The target is a bacterial four-helix bundle protein, possibly one domain of a longer chain. The site lies across its helices and nearby loops, where aromatic and aliphatic side chains mix with charged ones. The binder is a 125-residue nanobody, numbered sequentially rather than by an antibody scheme. Every structure and outcome here is a computed prediction, untested by experiment.

Target sequence: MNQQQNPKESDWKQFRKMVPGLRERYLEETIPYIQDVLNDKNRTPTQRFWDTYKKMEKTGRILEDCLDGHSRSKMEMYMSLMFRYGLLKDEDLKHFSEELQDNLQRIRGFWER

Starting nanobody: QVQLVETGGGLVQAGGSLRLSCAASGRTFSDLAIAWFRQAPGTEREFVALILSNGKTNYADSVKGRFVISRDNDKNMAYLQMNSLKSEDTAIYYCGAVDPLPGLRLRFGDDYDYWGQGTQVTVSS

Structure prediction before any mutation:
Amino acid sequence: MNQQQNPKESDWKQFRKMVPGLRERYLEETIPYIQDVLNDKNRTPTQRFWDTYKKMEKTGRILEDCLDGHSRSKMEMYMSLMFRYGLLKDEDLKHFSEELQDNLQRIRGFWER
Amino acid sequence: QVQLVETGGGLVQAGGSLRLSCAASGRTFSDLAIAWFRQAPGTEREFVALILSNGKTNYADSVKGRFVISRDNDKNMAYLQMNSLKSEDTAIYYCGAVDPLPGLRLRFGDDYDYWGQGTQVTVSS
């Protein structure tokens, strides 16, 4: 179906409620990987610094792409992007309507072909 | 900084085989996820195959059963064995690499931070 159609009010409210938790979970999962680079004694100090910077920069770009500018009409686009980058997971989808779950799973099937 | 160089491309008849190589330098290869993408004229880069640092692999549906990705961490090399080649496999093949973040699906070109210059594969009928 066309992604420009406004979602159900219940799905929109659920999305807005979940976002802060999804952000924090993503950061909690990601920070240890950044720390591993910073602490990697097989890298020179120059490599540790710039490799850490690059990984943090990539993390920041993902957060901006997924979280900045949310609107109801673009909710499915943002959820698809969050799913692609791992902010949104399969178990999170069960909190939404079956119609939304089916739409997102169809988009996922397209990506995995 | 990681530098990647692809080799092994060329002209081959349909049904034939090629083996592409991706040589990495500049830092530890064994931490990286490695992928092959390909690009035909007028298209975006298309995912072909990936291999994680632990050896797990994933393939695009269009190449499953025909292509095999592998890696040799001691030599800082990754390989793509391409069998049963078809004309639609004609493309420039790029090796990509990334020190991955958790949750990345690694099937999209912008998931990867380092790229080689590419090697041309041409499959004639």

Each variant makes one or two swaps in the working design, the best nanobody so far, and is compared with it.

Q: If I introduce p.Asp113Gly in the starting nanobody's CDR3, does predicted binding go down?

A: Yes, it drops. Binder Asp113 forms a salt bridge with target Lys58, and the variant has no reliable pose. Glycine removes the charge and loosens the backbone, either of which could be costly.

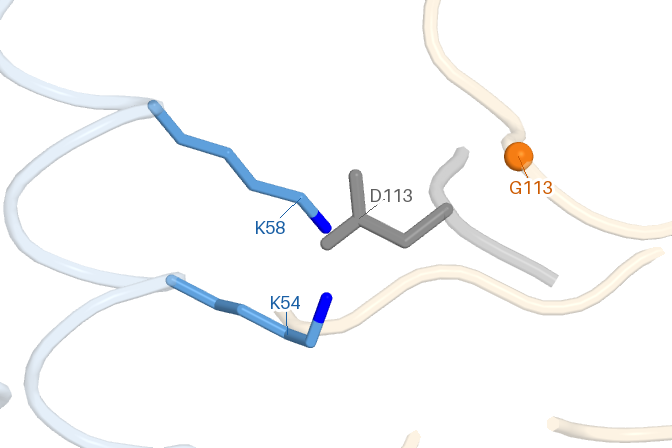
Binder p.Asp113Gly beside target Lys54 and Lys58, with old side chains in gray, new ones in orange and target residues in blue. Here and below, any dashes link polar atoms that lie close in one sampled model; the description keeps to bonds found in a majority of the models.

Q: Might you tell me whether p.Asp99Thr/p.Leu101Trp, both in CDR3, gives a weaker binder in the model?

A: Yes, a weaker one. Binder Asp99 pairs with target Arg43 and Lys55, while binder Leu101 rests against target Lys55, Lys58 and Thr59. The variant cannot be placed with confidence. Lost charge or added bulk could be responsible, and the pair does not separate them.

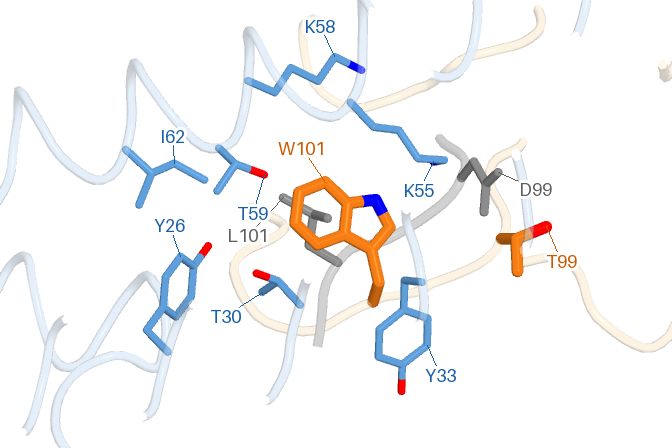
Binder p.Asp99Thr/p.Leu101Trp, with target residues including Tyr33, Lys55, Lys58 and Thr59.

Q: Does p.Pro102Gly in CDR3 make the modelled association less stable?

A: Yes, it becomes less stable. Binder Pro102 lies against target Thr30 and Tyr33, whereas the glycine variant finds no dependable pose. The proline ring probably supplies both a nonpolar surface and a stiff bend in the loop.

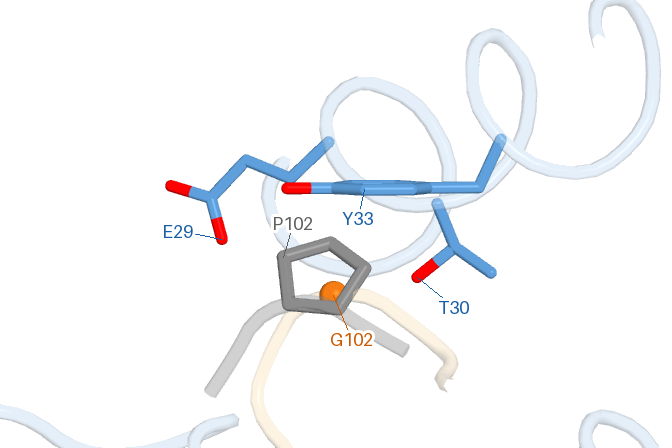
Binder p.Pro102Gly beside target Glu29, Thr30 and Tyr33.

Q: Determine whether predicted binding rises after p.Arg105Glu/p.Tyr112Glu in CDR3.

A: No, it falls. Binder Arg105 forms a salt bridge with target Glu112 and hydrogen-bonds to the backbone of target Phe83, though it sits near the like-charged target Arg108. Binder Tyr112 only grazes target Lys58. The variant's pose is uncertain, and neither glutamate can be blamed alone.

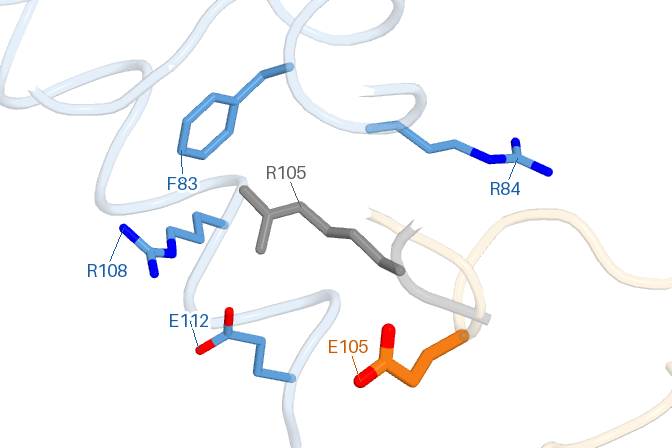
Binder p.Arg105Glu, overlaid on the earlier pose, with target Phe83, Arg84, Arg108 and Glu112.

Q: If I put p.Pro102Lys into CDR3, is binding expected to go down?

A: Yes, it drops. No convincing pose replaces the fit of binder Pro102 against target Thr30 and Tyr33. A long, charged side chain does not rescue the position, which again suggests that the compact ring matters.

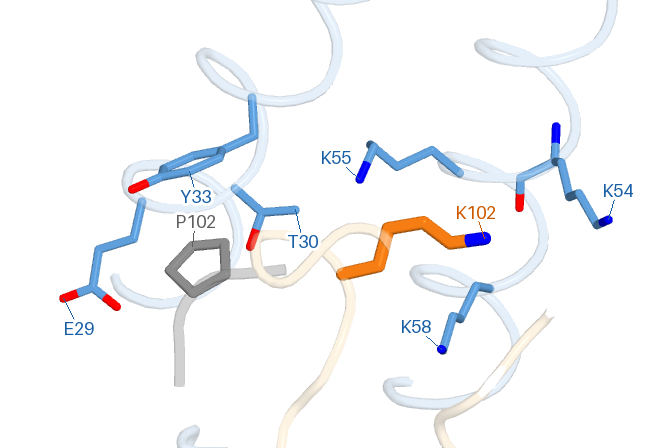
Binder p.Pro102Lys, overlaid on the earlier pose, with target residues including Thr30, Tyr33, Lys55 and Lys58.

Q: I wonder whether p.Arg107Lys/p.Asp110Tyr in CDR3 weakens the binder, as modelled?

A: Yes, it is weaker, with no settled pose. Binder Arg107 only brushes target Trp111, Glu112 and Arg113, while binder Asp110 has a salt bridge to target Arg84. Lysine keeps its predecessor's charge and tyrosine does not, so the lost acid is the likelier cause, though it is not isolated here.

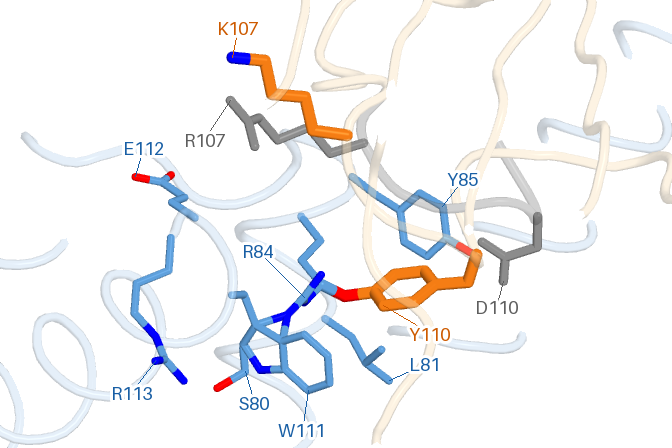
Binder p.Arg107Lys/p.Asp110Tyr, with target residues including Arg84, Tyr85, Trp111, Glu112 and Arg113.

Q: Does p.Val98Gln/p.Arg105Asp in CDR3 make the predicted association less stable?

A: No, stability is about the same, although the pose shifts. Binder Gln98 hydrogen-bonds to target Lys58, which valine hardly reached. Binder Asp105 trades arginine's contacts for a salt bridge to target Arg84 and packing against target Tyr85.

Elsewhere the loop gains contacts with target Tyr26, Tyr33 and Lys58. However, binder Asp99 loses its salt bridge to target Lys55, and binder Leu104 and Phe108 leave target Tyr85 and Trp111. Gains and losses seem to cancel, and the starting nanobody remains the working design.

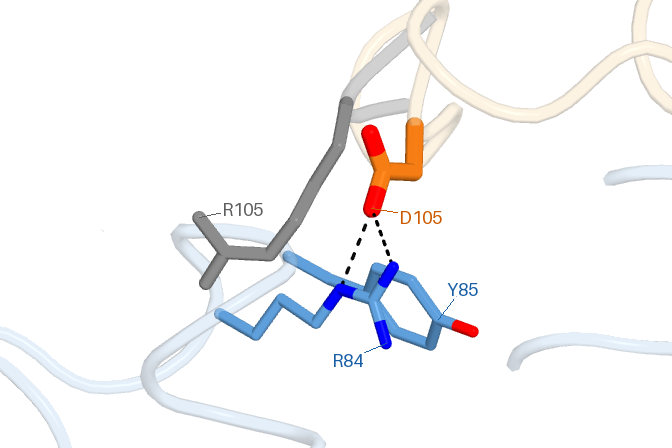
Binder p.Arg105Asp beside target Arg84 and Tyr85, with the old binder overlaid on the new pose.

Q: Determine whether computed binding rises after p.Arg105Asn in CDR3.

A: No, it falls, and the model cannot place the binder reliably. Asparagine is short and neutral, so it cannot keep arginine's salt bridge to target Glu112. In this background, it apparently offers too little in return.

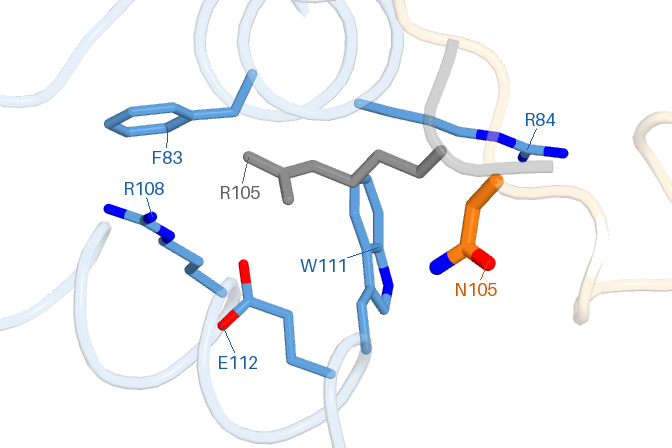
Binder p.Arg105Asn with target Phe83, Arg84, Arg108, Trp111 and Glu112.

Q: If I introduce p.Asp31Thr/p.Arg105Tyr, in CDR1 and CDR3 respectively, does predicted binding go down?

A: No, it goes up. Binder Asp31 sits near the like-charged target Asp40, whereas Thr31 makes no lasting contact. Binder Tyr105 gives up arginine's salt bridge but lies against target Arg84, Trp111 and Glu112, with a hydrogen bond between its backbone and that of target Arg84. Relief of repulsion at both positions and the new ring packing may all contribute. Both swaps enter the working design.

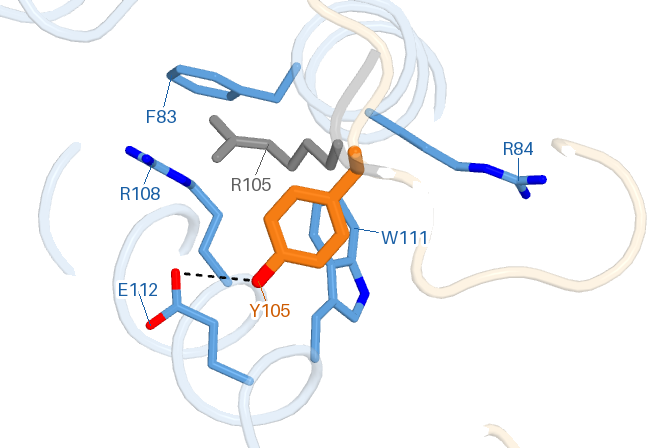
Binder p.Arg105Tyr with target Phe83, Arg84, Arg108, Trp111 and Glu112.

Q: Could you tell me whether p.Leu104Tyr/p.Asp113Asn in CDR3 makes a weaker binder in the prediction?

A: Yes, a far weaker one, with no trustworthy pose. Binder Leu104 nestles against target Tyr85, and binder Asp113 contacts target Lys54 and pairs with Lys58. Neutralizing that acid echoes the earlier glycine swap, but the larger ring at 104 could also be at fault.

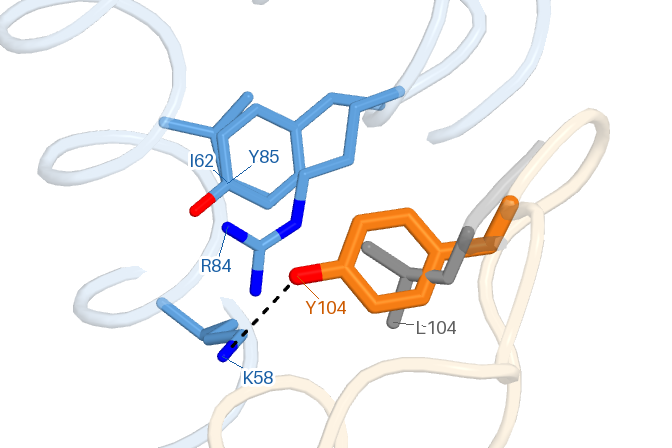
Binder p.Leu104Tyr with target Lys58, Ile62, Arg84 and Tyr85.

Q: Does p.Asp99Trp in CDR3 make the computed association less stable?

A: Yes, much less stable. Binder Asp99 bridges target Arg43 and Lys55 and also has a backbone hydrogen bond with the latter. The tryptophan variant has no reliable pose. A bulky, neutral ring seems a poor substitute for a small acid between two positive charges.

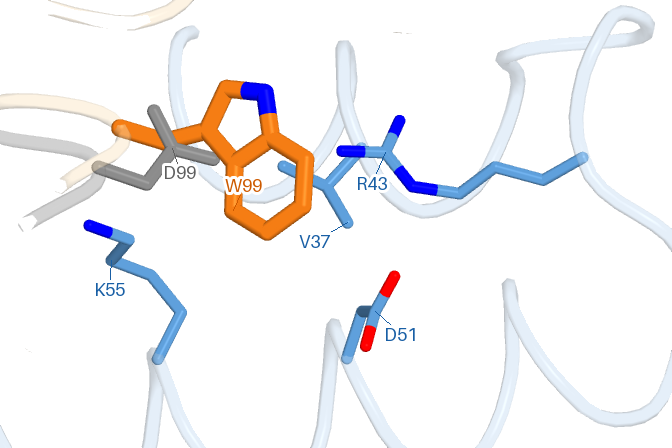
Binder p.Asp99Trp with target Val37, Arg43, Asp51 and Lys55.

Q: Determine whether predicted binding rises after p.Asp110Ser in CDR3.

A: No, it falls steeply. Serine cannot reproduce the salt bridge from binder Asp110 to target Arg84, and the pose becomes uncertain. Since serine adds no bulk, the missing carboxylate is the probable cause.

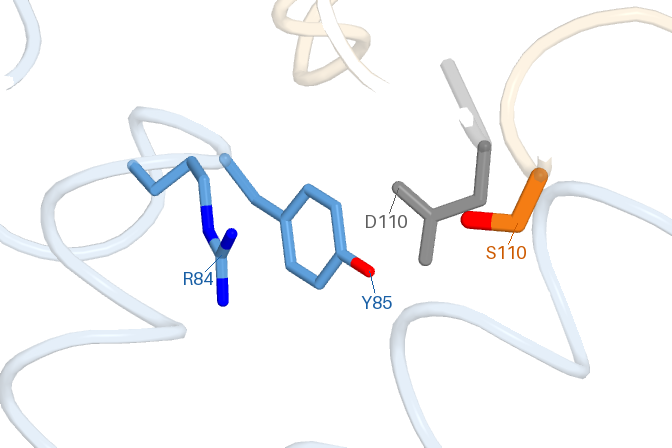
Binder p.Asp110Ser beside target Arg84 and Tyr85.

Q: If I make p.Pro102Val/p.Arg107Tyr in CDR3, does modelled binding go down?

A: Yes, it drops sharply, leaving no dependable pose. In the working design, binder Pro102 contacts target Thr30 and Tyr33, and binder Arg107 now hydrogen-bonds to the backbone of target Trp111, Glu112 and Arg113. Valine lacks proline's constraint and tyrosine lacks arginine's multiple donors, so either swap may do the damage.

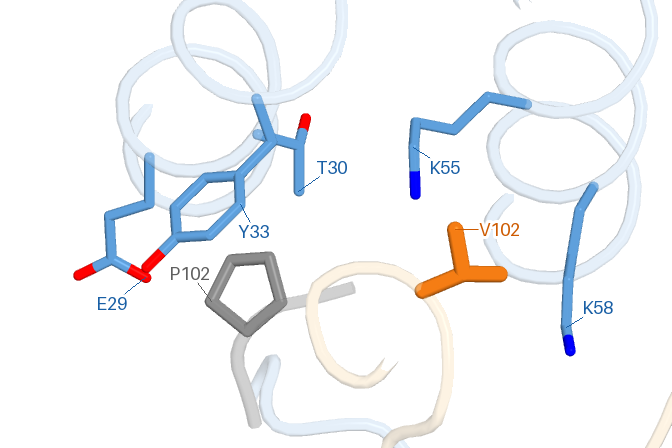
Binder p.Pro102Val, overlaid on the earlier pose, with target Glu29, Thr30, Tyr33, Lys55 and Lys58.

Q: I was wondering, is the binder predicted to be weaker with p.Tyr105Phe in CDR3?

A: Not weaker; stronger, in fact. Binder Phe105 still rests against target Trp111 and Glu112 but loses tyrosine's contacts with target Arg84, while binder Pro102 gains packing on target Glu29. The hydroxyl appears dispensable, although these contacts do not clearly explain the gain. Phe105 joins the working design.

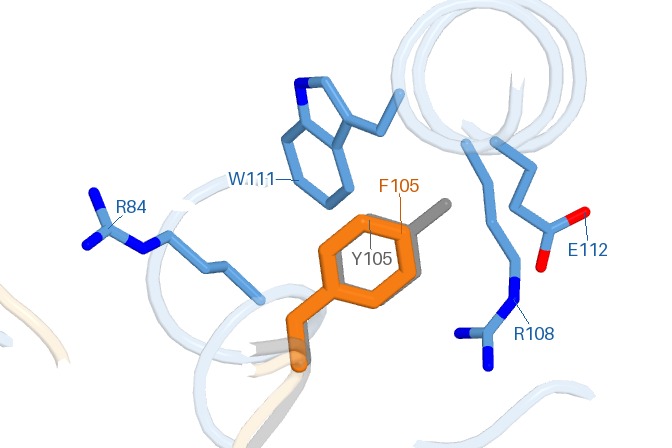
Binder p.Tyr105Phe with target Arg84, Arg108, Trp111 and Glu112.

Q: Does p.Leu101Gln in CDR3 make the modelled association less stable?

A: Yes, it becomes less stable. Like leucine, binder Gln101 lies along target Lys55 and Lys58. It also touches target Tyr33 and hydrogen-bonds to target Thr59 and the Lys55 backbone, while binder Pro102 gains a backbone hydrogen bond with target Tyr26.

However, binder Asp110 and Asp111 both lose salt bridges to target Arg84, and binder Leu104 leaves target Tyr85. These losses plausibly outweigh the local gains, and Leu101 stays.

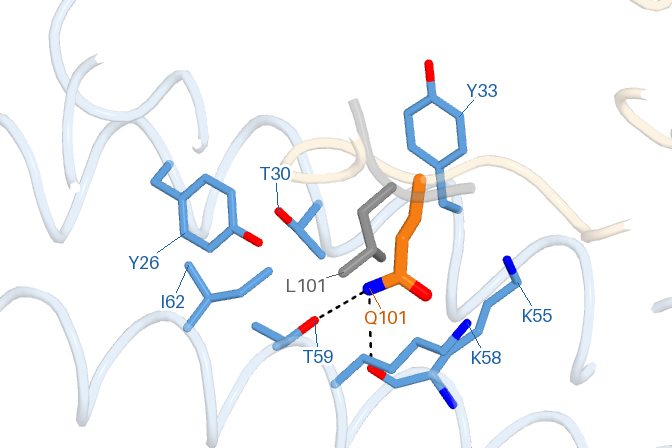
Binder p.Leu101Gln, with target residues including Tyr26, Tyr33, Lys55, Lys58 and Thr59.

Q: Determine whether expected binding rises after p.Leu32Tyr in CDR1.

A: Yes, it rises. Binder Leu32 has no consistent target contact, and Tyr32 only skims target Arg43 and Asp51. Elsewhere, binder Phe105 gains packing against target Arg108. Such light direct contact explains little, so the effect may be indirect. Tyr32 is carried forward.

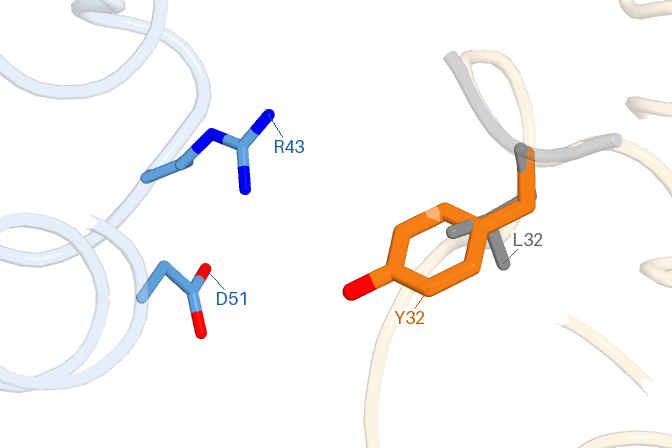
Binder p.Leu32Tyr beside target Arg43 and Asp51.

Q: If I introduce p.Leu101Gln/p.Phe105Asn in CDR3, does predicted binding go down?

A: No, it goes up. Binder Leu101 by now packs only against target Lys55. Gln101 reaches Lys58 too and hydrogen-bonds to target Thr59 and the Lys55 backbone, while binder Pro102 gains packing and a backbone hydrogen bond with target Tyr26. Binder Asn105 only grazes target Arg84 and Trp111, giving up phenylalanine's broad contact. Binder Leu104 leaves target Tyr85, and framework Asp61 leaves target Arg113.

Glutamine at 101 and asparagine at 105 each fared worse alone in earlier backgrounds. Perhaps the smaller residue lets the loop settle around glutamine's bonds, but Tyr32 is also present now, so the cause is unresolved. Both swaps enter the working design.

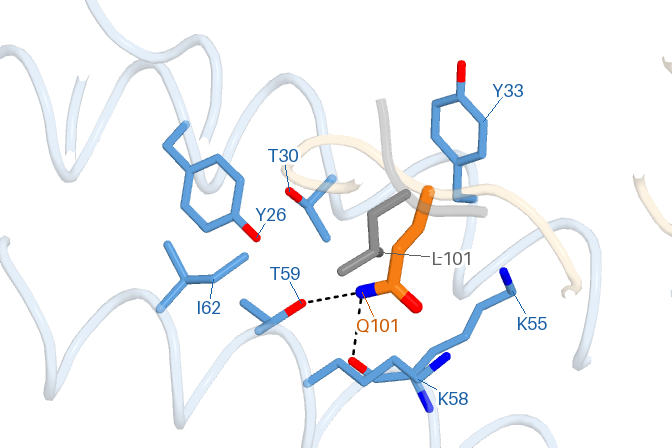
Binder p.Leu101Gln, with target residues including Tyr26, Lys55, Lys58 and Thr59.

Q: Might you tell me whether p.Gly103Ser in CDR3 yields a weaker binder in the model?

A: Yes, a much weaker one, which cannot be positioned confidently. Binder Gly103 makes only glancing contact with target Tyr26, Ile62, Arg84 and Tyr85. The loop may need a backbone shape that glycine permits, or there may be no room for a side chain.

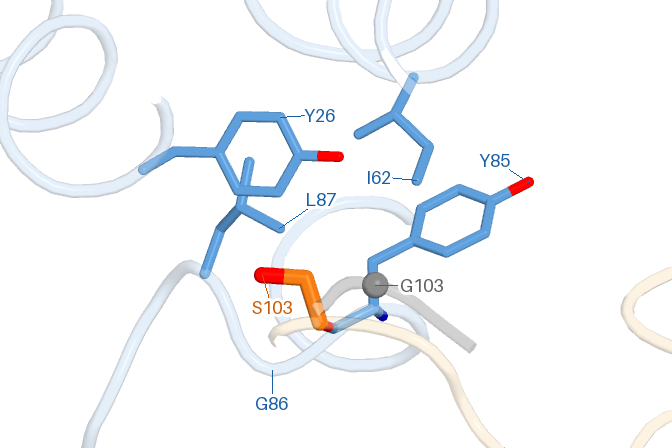
Binder p.Gly103Ser with target Tyr26, Ile62, Tyr85, Gly86 and Leu87.

The best design overall carries p.Asp31Thr/p.Leu32Tyr/p.Leu101Gln/p.Arg105Asn. It is predicted to bind far better than the starting nanobody, with a confidently modelled interface.

Final nanobody: QVQLVETGGGLVQAGGSLRLSCAASGRTFSTYAIAWFRQAPGTEREFVALILSNGKTNYADSVKGRFVISRDNDKNMAYLQMNSLKSEDTAIYYCGAVDPQPGLNLRFGDDYDYWGQGTQVTVSS

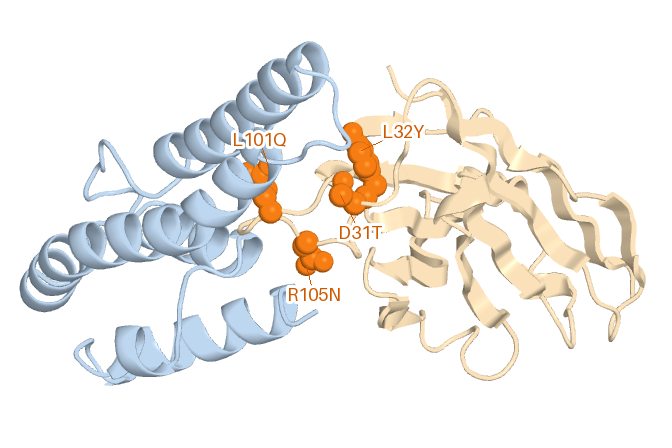
The whole final complex, with the target in pale blue, the binder in pale orange and side chains that differ from the start as orange spheres.

The predictions favor a CDR3 that meets this target's positive charges with acids: binder Asp99 for target Arg43 and Lys55, binder Asp113 for target Lys58, and an aspartate for target Arg84. Binder Asp111 fills that last role in the final model, though replacing Asp110 was costly earlier. They also favor rigid binder Pro102 against target Tyr26, Glu29, Thr30 and Tyr33, followed by glycine at 103. Binder Phe108, never swapped, provides a ring against target Arg84, Trp111 and Arg113.

In CDR1, binder Arg27 pairs with target Asp51, neutral Thr31 ends up hydrogen-bonded to target Arg43, and tyrosine is preferred to leucine at 32. Binder positions 101 and 105 depend on context: leucine with an aromatic ring does well, and glutamine with asparagine does better once Tyr32 is present. The predictions discourage removing the CDR3 acids at 99, 110 or 113, replacing Pro102 or Gly103, and adding a local hydrogen bond at the expense of salt bridges elsewhere.